# Designing a nanobody against an Enterobacter cancerogenus RpiR family regulator

The nanobody covers a surface of helices and their connecting loop on an RpiR family transcriptional regulator from Enterobacter cancerogenus. The helices expose tyrosine, methionine and isoleucine, while the loop is rich in aspartate and asparagine.

Target sequence: MKNYIIKLKDNISKLAPGERKIAEYLLNNLDDLNGLSSKNMSMIVGVAQSSISKFCKKMGAKGFSELKLSLLLEHNKNQAEIKRNPHLHGSTNSNDTLPIIAEKLLHSNIESMRNTIDNLDF

Starting nanobody: QVQLQESGGGLVQPGGSLRLSCAASGFTFSRKSMRWYRQAPGEEREFVAFINRKGNWINYADSVKGRFTISRDNGKNTLYLQMNSLKPEDTAVYFCVAGLGEYGESWGQGTQVTVSS

Here is the predicted structure of the unmutated complex.
């Protein structure tokens, strides 16, 4: 079972300082990983590229590209699941009517697609 | 066409302040993470600051923490860098950068900052 988001969350308090910087960036920017290179992550986070590679392998990925892709896929799956069952996840209001819930789902889907498109280089 | 235009550079004495601006056009600014880089003569480009698209996750190079503040105004499509307590080692061309790299990134032409007594 490859659930890297849960694995990152469960291990974050036990990580070395450099590893924690990597994990915190990834978890706080799941909507924004598309297009991120390991070189730029190294500079943004303040760790060596070799440390990113070692961390990815420690987490069970072959490298940064595999970890990044897996995180994106897991995040998109979780967002789709939240949209089908908004009462189970997130900051929904328990008083939301069905039309409001449907609109929140649509808006969340559109935002996710726009973020992906915005990170592509056409 | 993506365009990034930096401004606000100049000559300043040590201990002084400057505010850089980067006007963006040709893309959806509010959906792009933004960075500042700098390059001193004969040196490689150096990361200065990062701000995510929402403005709620920010990081700085250790050399500028506590002195520089990155911010963005998504309504004006503008990125800012407030530089305080400037030192001679801050002398460089400062570049505004859009995007995260793997699918391409866009660089401005740069603005010169010179800190000299």
């Amino acid at each position: 079972m490859k659930n890297y988001i849960i694995k990152l969350k469960d291990n974050i308090s036990k990580l070395a300082p450099g590893e924690r910087k990597i994990a915190e960036y990834l978890l706080n920017n799941l909507d924004d990983l598309n297009g991120l290179s390991s070189k730029n992550m190294s500079m943004i986070v303040g760790v060596a590229q070799s440390s990113i590679s070692k961390f990815c392998k420690k987490m069970g990925a072959k490298g940064f590209s595999e970890l990044k892709l897996s995180l994106l896929l897991e995040h998109n799956k979780n967002q789709a699941e939240i949209k089908r069952n908004p009462h189970l996840h997130g900051s929904t209001n328990s008083n939301d009517t069905l039309p409001i819930i449907a609109e929140k789902l649509l808006h969340s889907n559109i935002e996710s697609m726009r973020n992906t498109i915005d990170n592509l280089d056409f | 066409q993506v365009q990034l235009q930096e401004s606000g550079g100049g000559l300043v004495q040590p201990g002084g302040s400057l505010r850089l601006s980067c006007a963006a056009s040709g893309f959806t600014f509010s959906r792009k993470s933004m960075r500042w880089y700098r390059q001193a003569p004969g040196e490689e480009r150096e990361f200065v600051a990062f701000i995510n698209r929402k403005g709620n996750w920010i990081n700085y190079a250790d050399s500028v923490k506590g002195r520089f503040t990155i911010s963005r105004d998504n309504g004006k499509n503008t990125l800012y860098l407030q530089m305080n307590s400037l030192k001679p080692e801050d002398t460089a061309v400062y570049f505004c950068v859009a995007g995260l790299g793997e699918y391409g990134e866009s660089w401005g032409q740069g603005t010169q900052v010179t800190v000299s007594s």

All structures and binding effects here come from computation rather than measurement. Every mutation is in the nanobody, and numbering is sequential along each chain, not by an antibody scheme.

## Thr33 and Ser57

With threonine in place of Ser33 and serine in place of Trp57, the design ranks far worse than the start. Originally, Ser33 in CDR1 hydrogen-bonds to target Asp32, and Trp57 in CDR2 rests against target Tyr25, Asn28 and Ile44. Losing the large ring may be costly, but the variant has no reliable pose to confirm this.

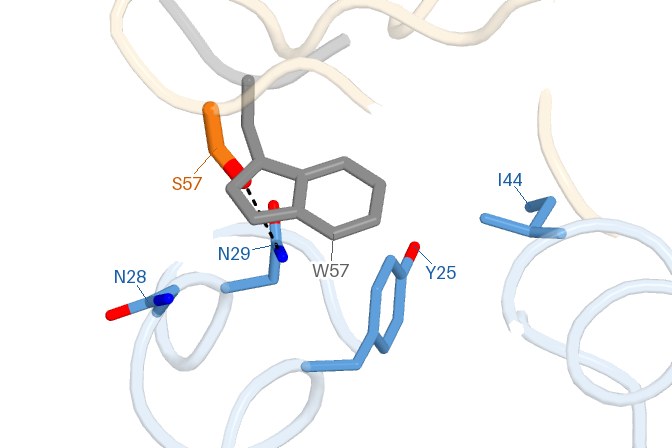
Serine (orange) in place of Trp57 (gray), near target Tyr25, Asn28 and Ile44 (blue). The close-ups each come from a single predicted structure, whose polar contacts are dashed; some don't hold up in repeat predictions, and the text doesn't count them.

## Asn102

Asparagine in place of Glu102 leaves predicted binding essentially unchanged, so the starting design stays. This CDR3 residue keeps its backbone hydrogen bond to target Gly35 but loses contact with target Ser37 and a salt bridge to target Lys68. Either these matter little, or new CDR2 contacts with target Val45 compensate.

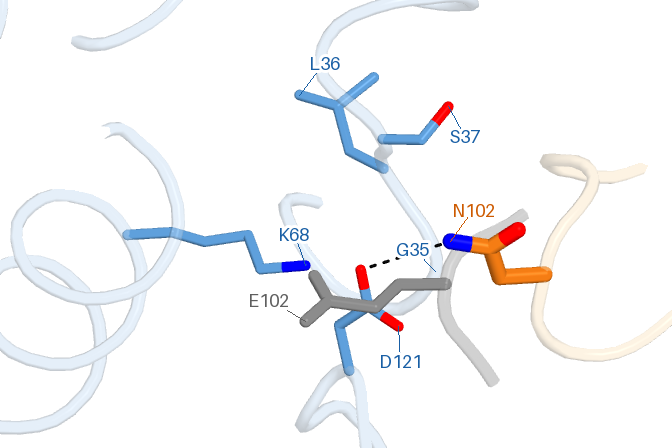
Asparagine in place of Glu102, near target Gly35, Ser37 and Lys68.

## Tyr53, Thr59 and Asn103

Tyrosine in place of Arg53, threonine in place of Asn59 and asparagine in place of Tyr103 improve predicted binding. In CDR2, Arg53 only grazes target Asp31 and Asp32, whereas tyrosine lies against both and hydrogen-bonds to Asp31. Thr59 preserves a hydrogen bond to the backbone of target Ile44 and adds packing there, plausibly through its methyl group. Asn103 exchanges packing against target Asn34 for a hydrogen bond. All three are carried forward, their separate contributions unknown.

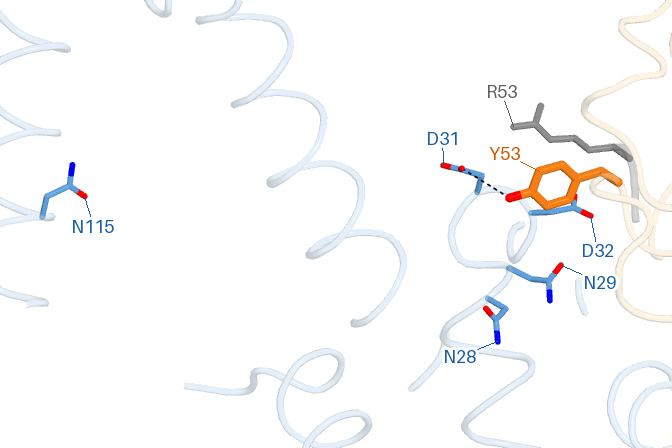
Tyrosine in place of Arg53, beside target Asp31 and Asp32.

## Trp33 and Ser53

Predicted binding is much weaker with tryptophan in place of Ser33 and serine in place of Tyr53. The replaced residues hydrogen-bond to target Asp32 and Asp31, respectively. No dependable pose emerges, but tryptophan may crowd the loop while serine falls short of it.

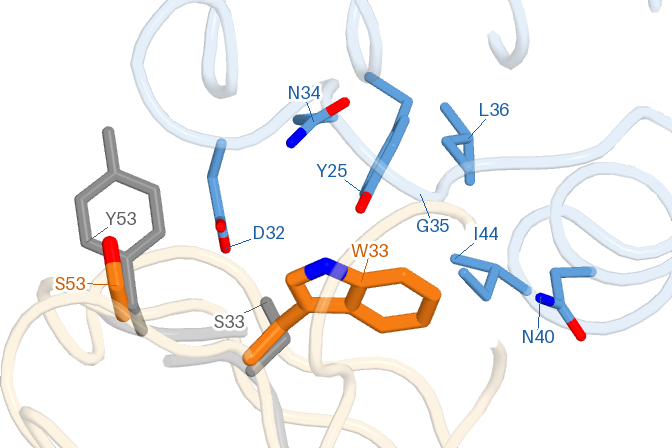
Tryptophan in place of Ser33 and serine in place of Tyr53, with target Tyr25 and Asp32.

## Arg53 and Ile57

Arginine in place of Tyr53, with isoleucine in place of Trp57, ranks far worse than the best design so far. The variant cannot be placed reliably. It lacks the ring that meets target Asp31 and Asp32 and the one that meets target Glu24 and Tyr25. Since the starting design accommodates Arg53, suspicion falls more on Ile57.

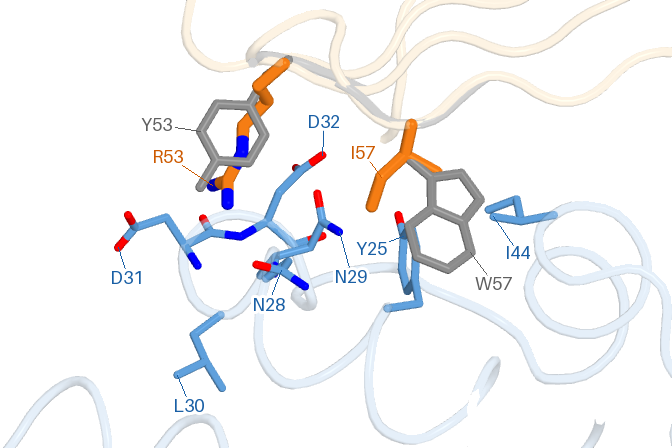
Arginine in place of Tyr53 and isoleucine in place of Trp57, overlaid on the earlier pose near target Tyr25 and Asp31.

## Arg32 and Lys53

Arginine in place of Lys32 and lysine in place of Tyr53 sharply reduce predicted binding. Nanobody Lys32 only brushes target Asp32, so the loss of Tyr53's contacts seems the likelier cause, though the new pose is uncertain. Positive charge alone apparently does not satisfy this acidic loop.

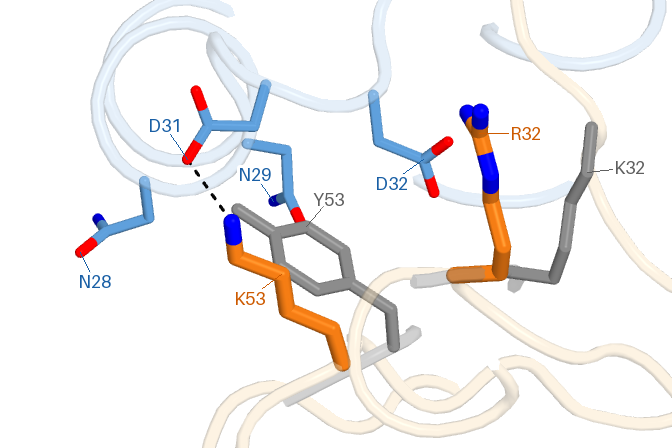
Arginine in place of Lys32 and lysine in place of Tyr53, near target Asp31 and Asp32.

## Arg33, Tyr52 and Asn101

The design with arginine in place of Ser33, tyrosine in place of Asn52 and asparagine in place of Gly101 ranks far worse. Beforehand, Ser33 and Asn52 hydrogen-bond to target Asp32 and Asn29, and Gly101 skims target Gly35 and Asn40. Each replacement is larger, suggesting crowding, but there is no trustworthy pose to check.

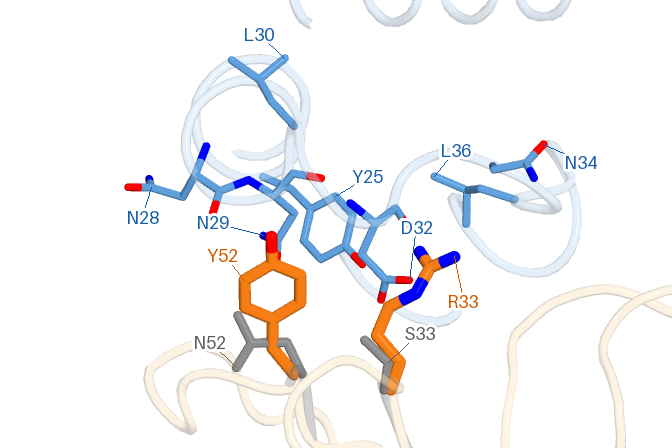
Arginine in place of Ser33 and tyrosine in place of Asn52, overlaid on the earlier pose near target Asn29 and Asp32.

## Phe100

Predicted binding is stronger with phenylalanine in place of Leu100. Leucine at this CDR3 position touches target Asp32 and Leu36; the ring also reaches target Gly35, Asn40 and Ile44, although a backbone hydrogen bond to Asn40 disappears. Phenylalanine probably fills the space between loop and helix more fully, and it is kept.

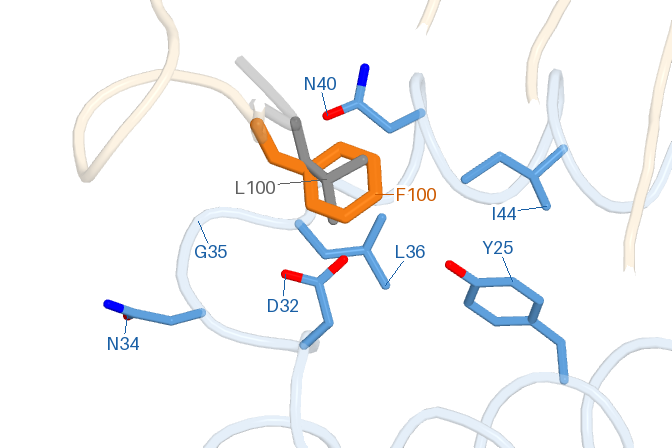
Phenylalanine in place of Leu100, among target Leu36, Asn40 and Ile44.

## Glu32, Ser53 and Lys57

Glutamate in place of Lys32, serine in place of Tyr53 and lysine in place of Trp57 greatly weaken predicted binding. Two rings that cover the target's loop and helices are gone, and glutamate may repel target Asp32. With the pose unresolved, these explanations remain tentative.

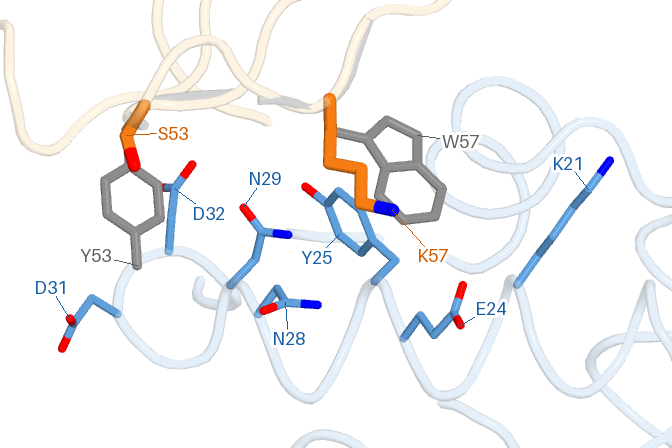
Serine in place of Tyr53 and lysine in place of Trp57, overlaid on the earlier pose near target Glu24, Tyr25 and Asp31.

## Tyr57 and Asn102

With tyrosine in place of Trp57 and asparagine in place of Glu102, the design ranks better and becomes the best design so far. Tyr57 stays against target Glu24 and Tyr25 and gains Asn28, giving up packing and a hydrogen bond at target Ile44. A few contacts elsewhere lapse, but nanobody Arg35 and Phe47 now meet Ile44, and framework Tyr37 meets target Met43. Position 102 has no stable contact before or after, and its mutation was neutral earlier, which points to tyrosine without proving it responsible.

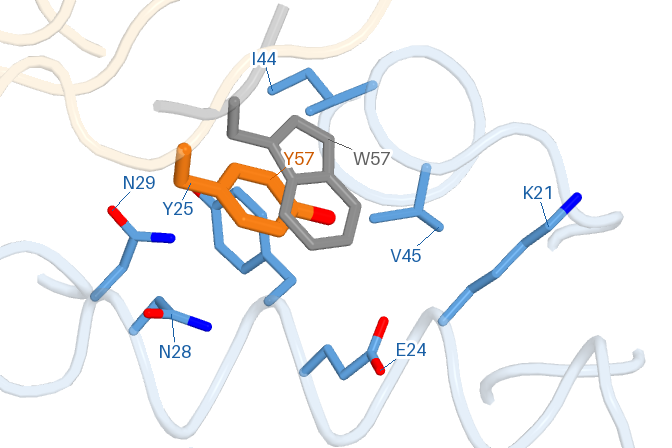
Tyrosine in place of Trp57, beside target Glu24, Tyr25 and Asn28.

## Ile50 and Tyr56

Isoleucine in place of Phe50 and tyrosine in place of Asn56 leave predicted binding much reduced. Phe50 in CDR2 spans target Tyr25 and Ile44, while isoleucine reaches only Ile44, which also loses contact with nanobody Arg35. Tyr56 sits more fully against target Asn28 than asparagine does, apparently too little to compensate.

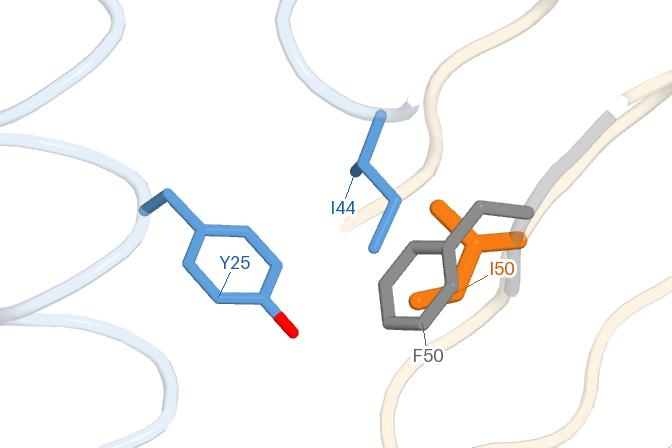
Isoleucine in place of Phe50, with target Tyr25 and Ile44.

## Tyr50, Gly52 and Phe57

Combining tyrosine in place of Phe50, glycine in place of Asn52 and phenylalanine in place of Tyr57 ranks far worse. The pose shifts, and Tyr50 gains hydrogen bonds to target Tyr25 and Asn29. However, position 52 loses its bond to Asn29, and Phe57 retains only Tyr25 of its three target partners. New hydrogen bonds need not outweigh losses nearby.

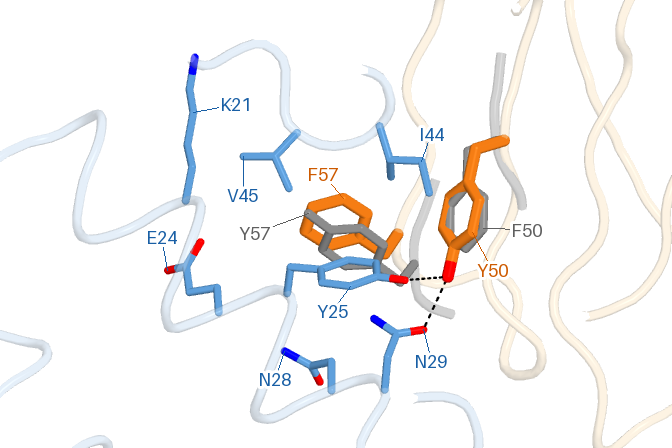
Tyrosine in place of Phe50 and phenylalanine in place of Tyr57, near target Glu24, Tyr25 and Asn29.

## Lys33 and Asn105

Predicted binding is far weaker with lysine in place of Ser33 and asparagine in place of Glu105. Position 105 loses only a marginal contact with target Asn40. Lys33 turns the hydrogen bond to target Asp32 into a salt bridge, and nanobody Lys54 pairs with target Asp31. Yet the nanobody shifts, taking its Phe47 off target Met43 and Ile44 and its Arg35 off Ile44. The charge pairs seem to come at the expense of more valuable packing.

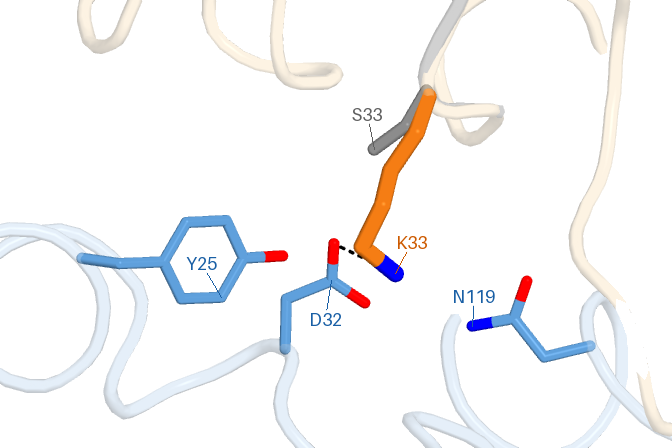
Lysine in place of Ser33 near target Asp32, with the earlier nanobody overlaid on the new pose.

## Leu57

Leucine in place of Tyr57 ranks far worse. Tyrosine lies across target Glu24, Tyr25 and Asn28, whereas the leucine variant finds no convincing pose. This single mutation suggests that hydrophobicity is insufficient here and that a broad, flat ring fits better.

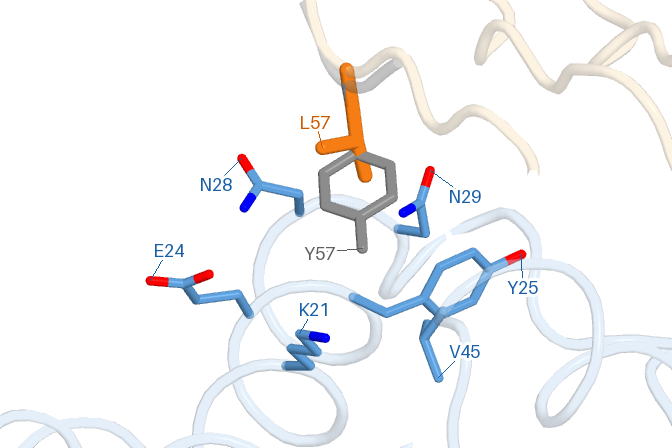
Leucine in place of Tyr57, overlaid on the earlier pose beside target Glu24, Tyr25 and Asn28.

## Gly52, Phe53 and Gln105

Glycine in place of Asn52, phenylalanine in place of Tyr53 and glutamine in place of Glu105 greatly reduce predicted binding. The first two remove groups able to hydrogen-bond to target Asn29 and Asp31, while Glu105 scarcely reaches target Asn40. Losing those loop bonds is a plausible cause, although the resulting pose is unreliable.

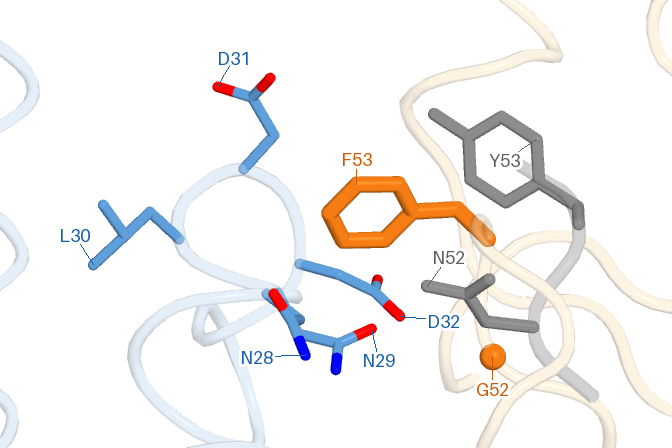
Glycine in place of Asn52 and phenylalanine in place of Tyr53, near target Asn29 and Asp31.

## Thr35 and Leu57

With threonine in place of Arg35 and leucine in place of Tyr57, the design ranks far worse. Arg35 in CDR1 hydrogen-bonds to target Asn40 and leans on target Ile44; the shorter threonine holds neither. Leu57 keeps only target Tyr25, and framework packing against target Met43 and Ile44 thins. Leucine is already damaging alone, so the cost of threonine is unclear.

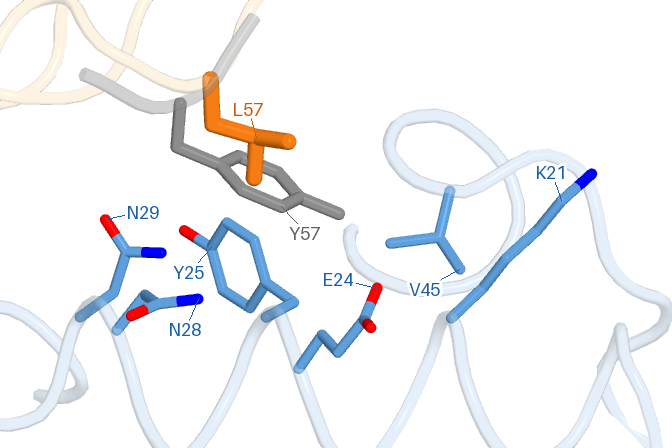
Leucine in place of Tyr57, near target Glu24, Tyr25 and Asn28.

## The final design and what the target favors

The best design overall is the one that introduces Tyr57 together with Asn102, retaining Tyr53, Thr59, Phe100 and Asn103. It ranks far better than the start, and its interface is predicted with confidence.

Final nanobody: QVQLQESGGGLVQPGGSLRLSCAASGFTFSRKSMRWYRQAPGEEREFVAFINYKGNYITYADSVKGRFTISRDNGKNTLYLQMNSLKPEDTAVYFCVAGFGNNGESWGQGTQVTVSS

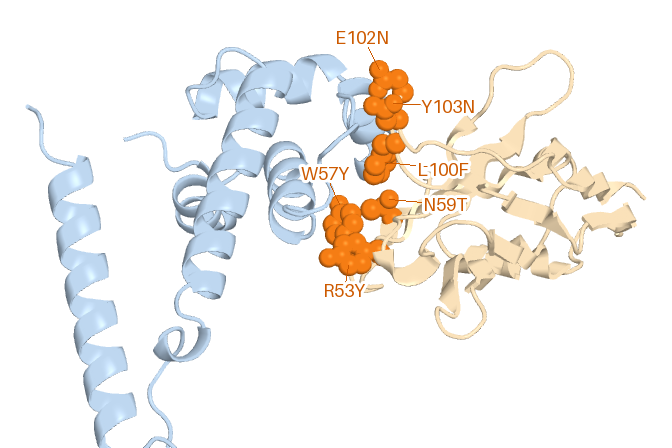
The final complex, with the target pale blue, the nanobody pale orange and the mutated side chains as orange spheres.

The predictions favor aromatic packing over the target's helices. Nanobody Phe50 bridges target Tyr25 and Ile44, Phe100 reaches from target Leu36 to Ile44, and framework Tyr37 and Phe47 cover target Met43. Nanobody position 57 suits a ring with a polar group: tyrosine in the best design, tryptophan before it.

Around this core, they favor hydrogen bonds from a small Ser33 to target Asp32, Asn52 to target Asn29, Tyr53 to target Asp31, Arg35 to target Asn40 and Thr59 to the backbone of target Ile44. Nanobody position 102 does not appear to need a charge.

The clearest mutation to avoid is leucine at position 57. On evidence from combined mutations only, the predictions also disfavor enlarging Ser33, replacing Phe50 or Asn52, and giving up Tyr53, even for a positive charge facing the acidic loop.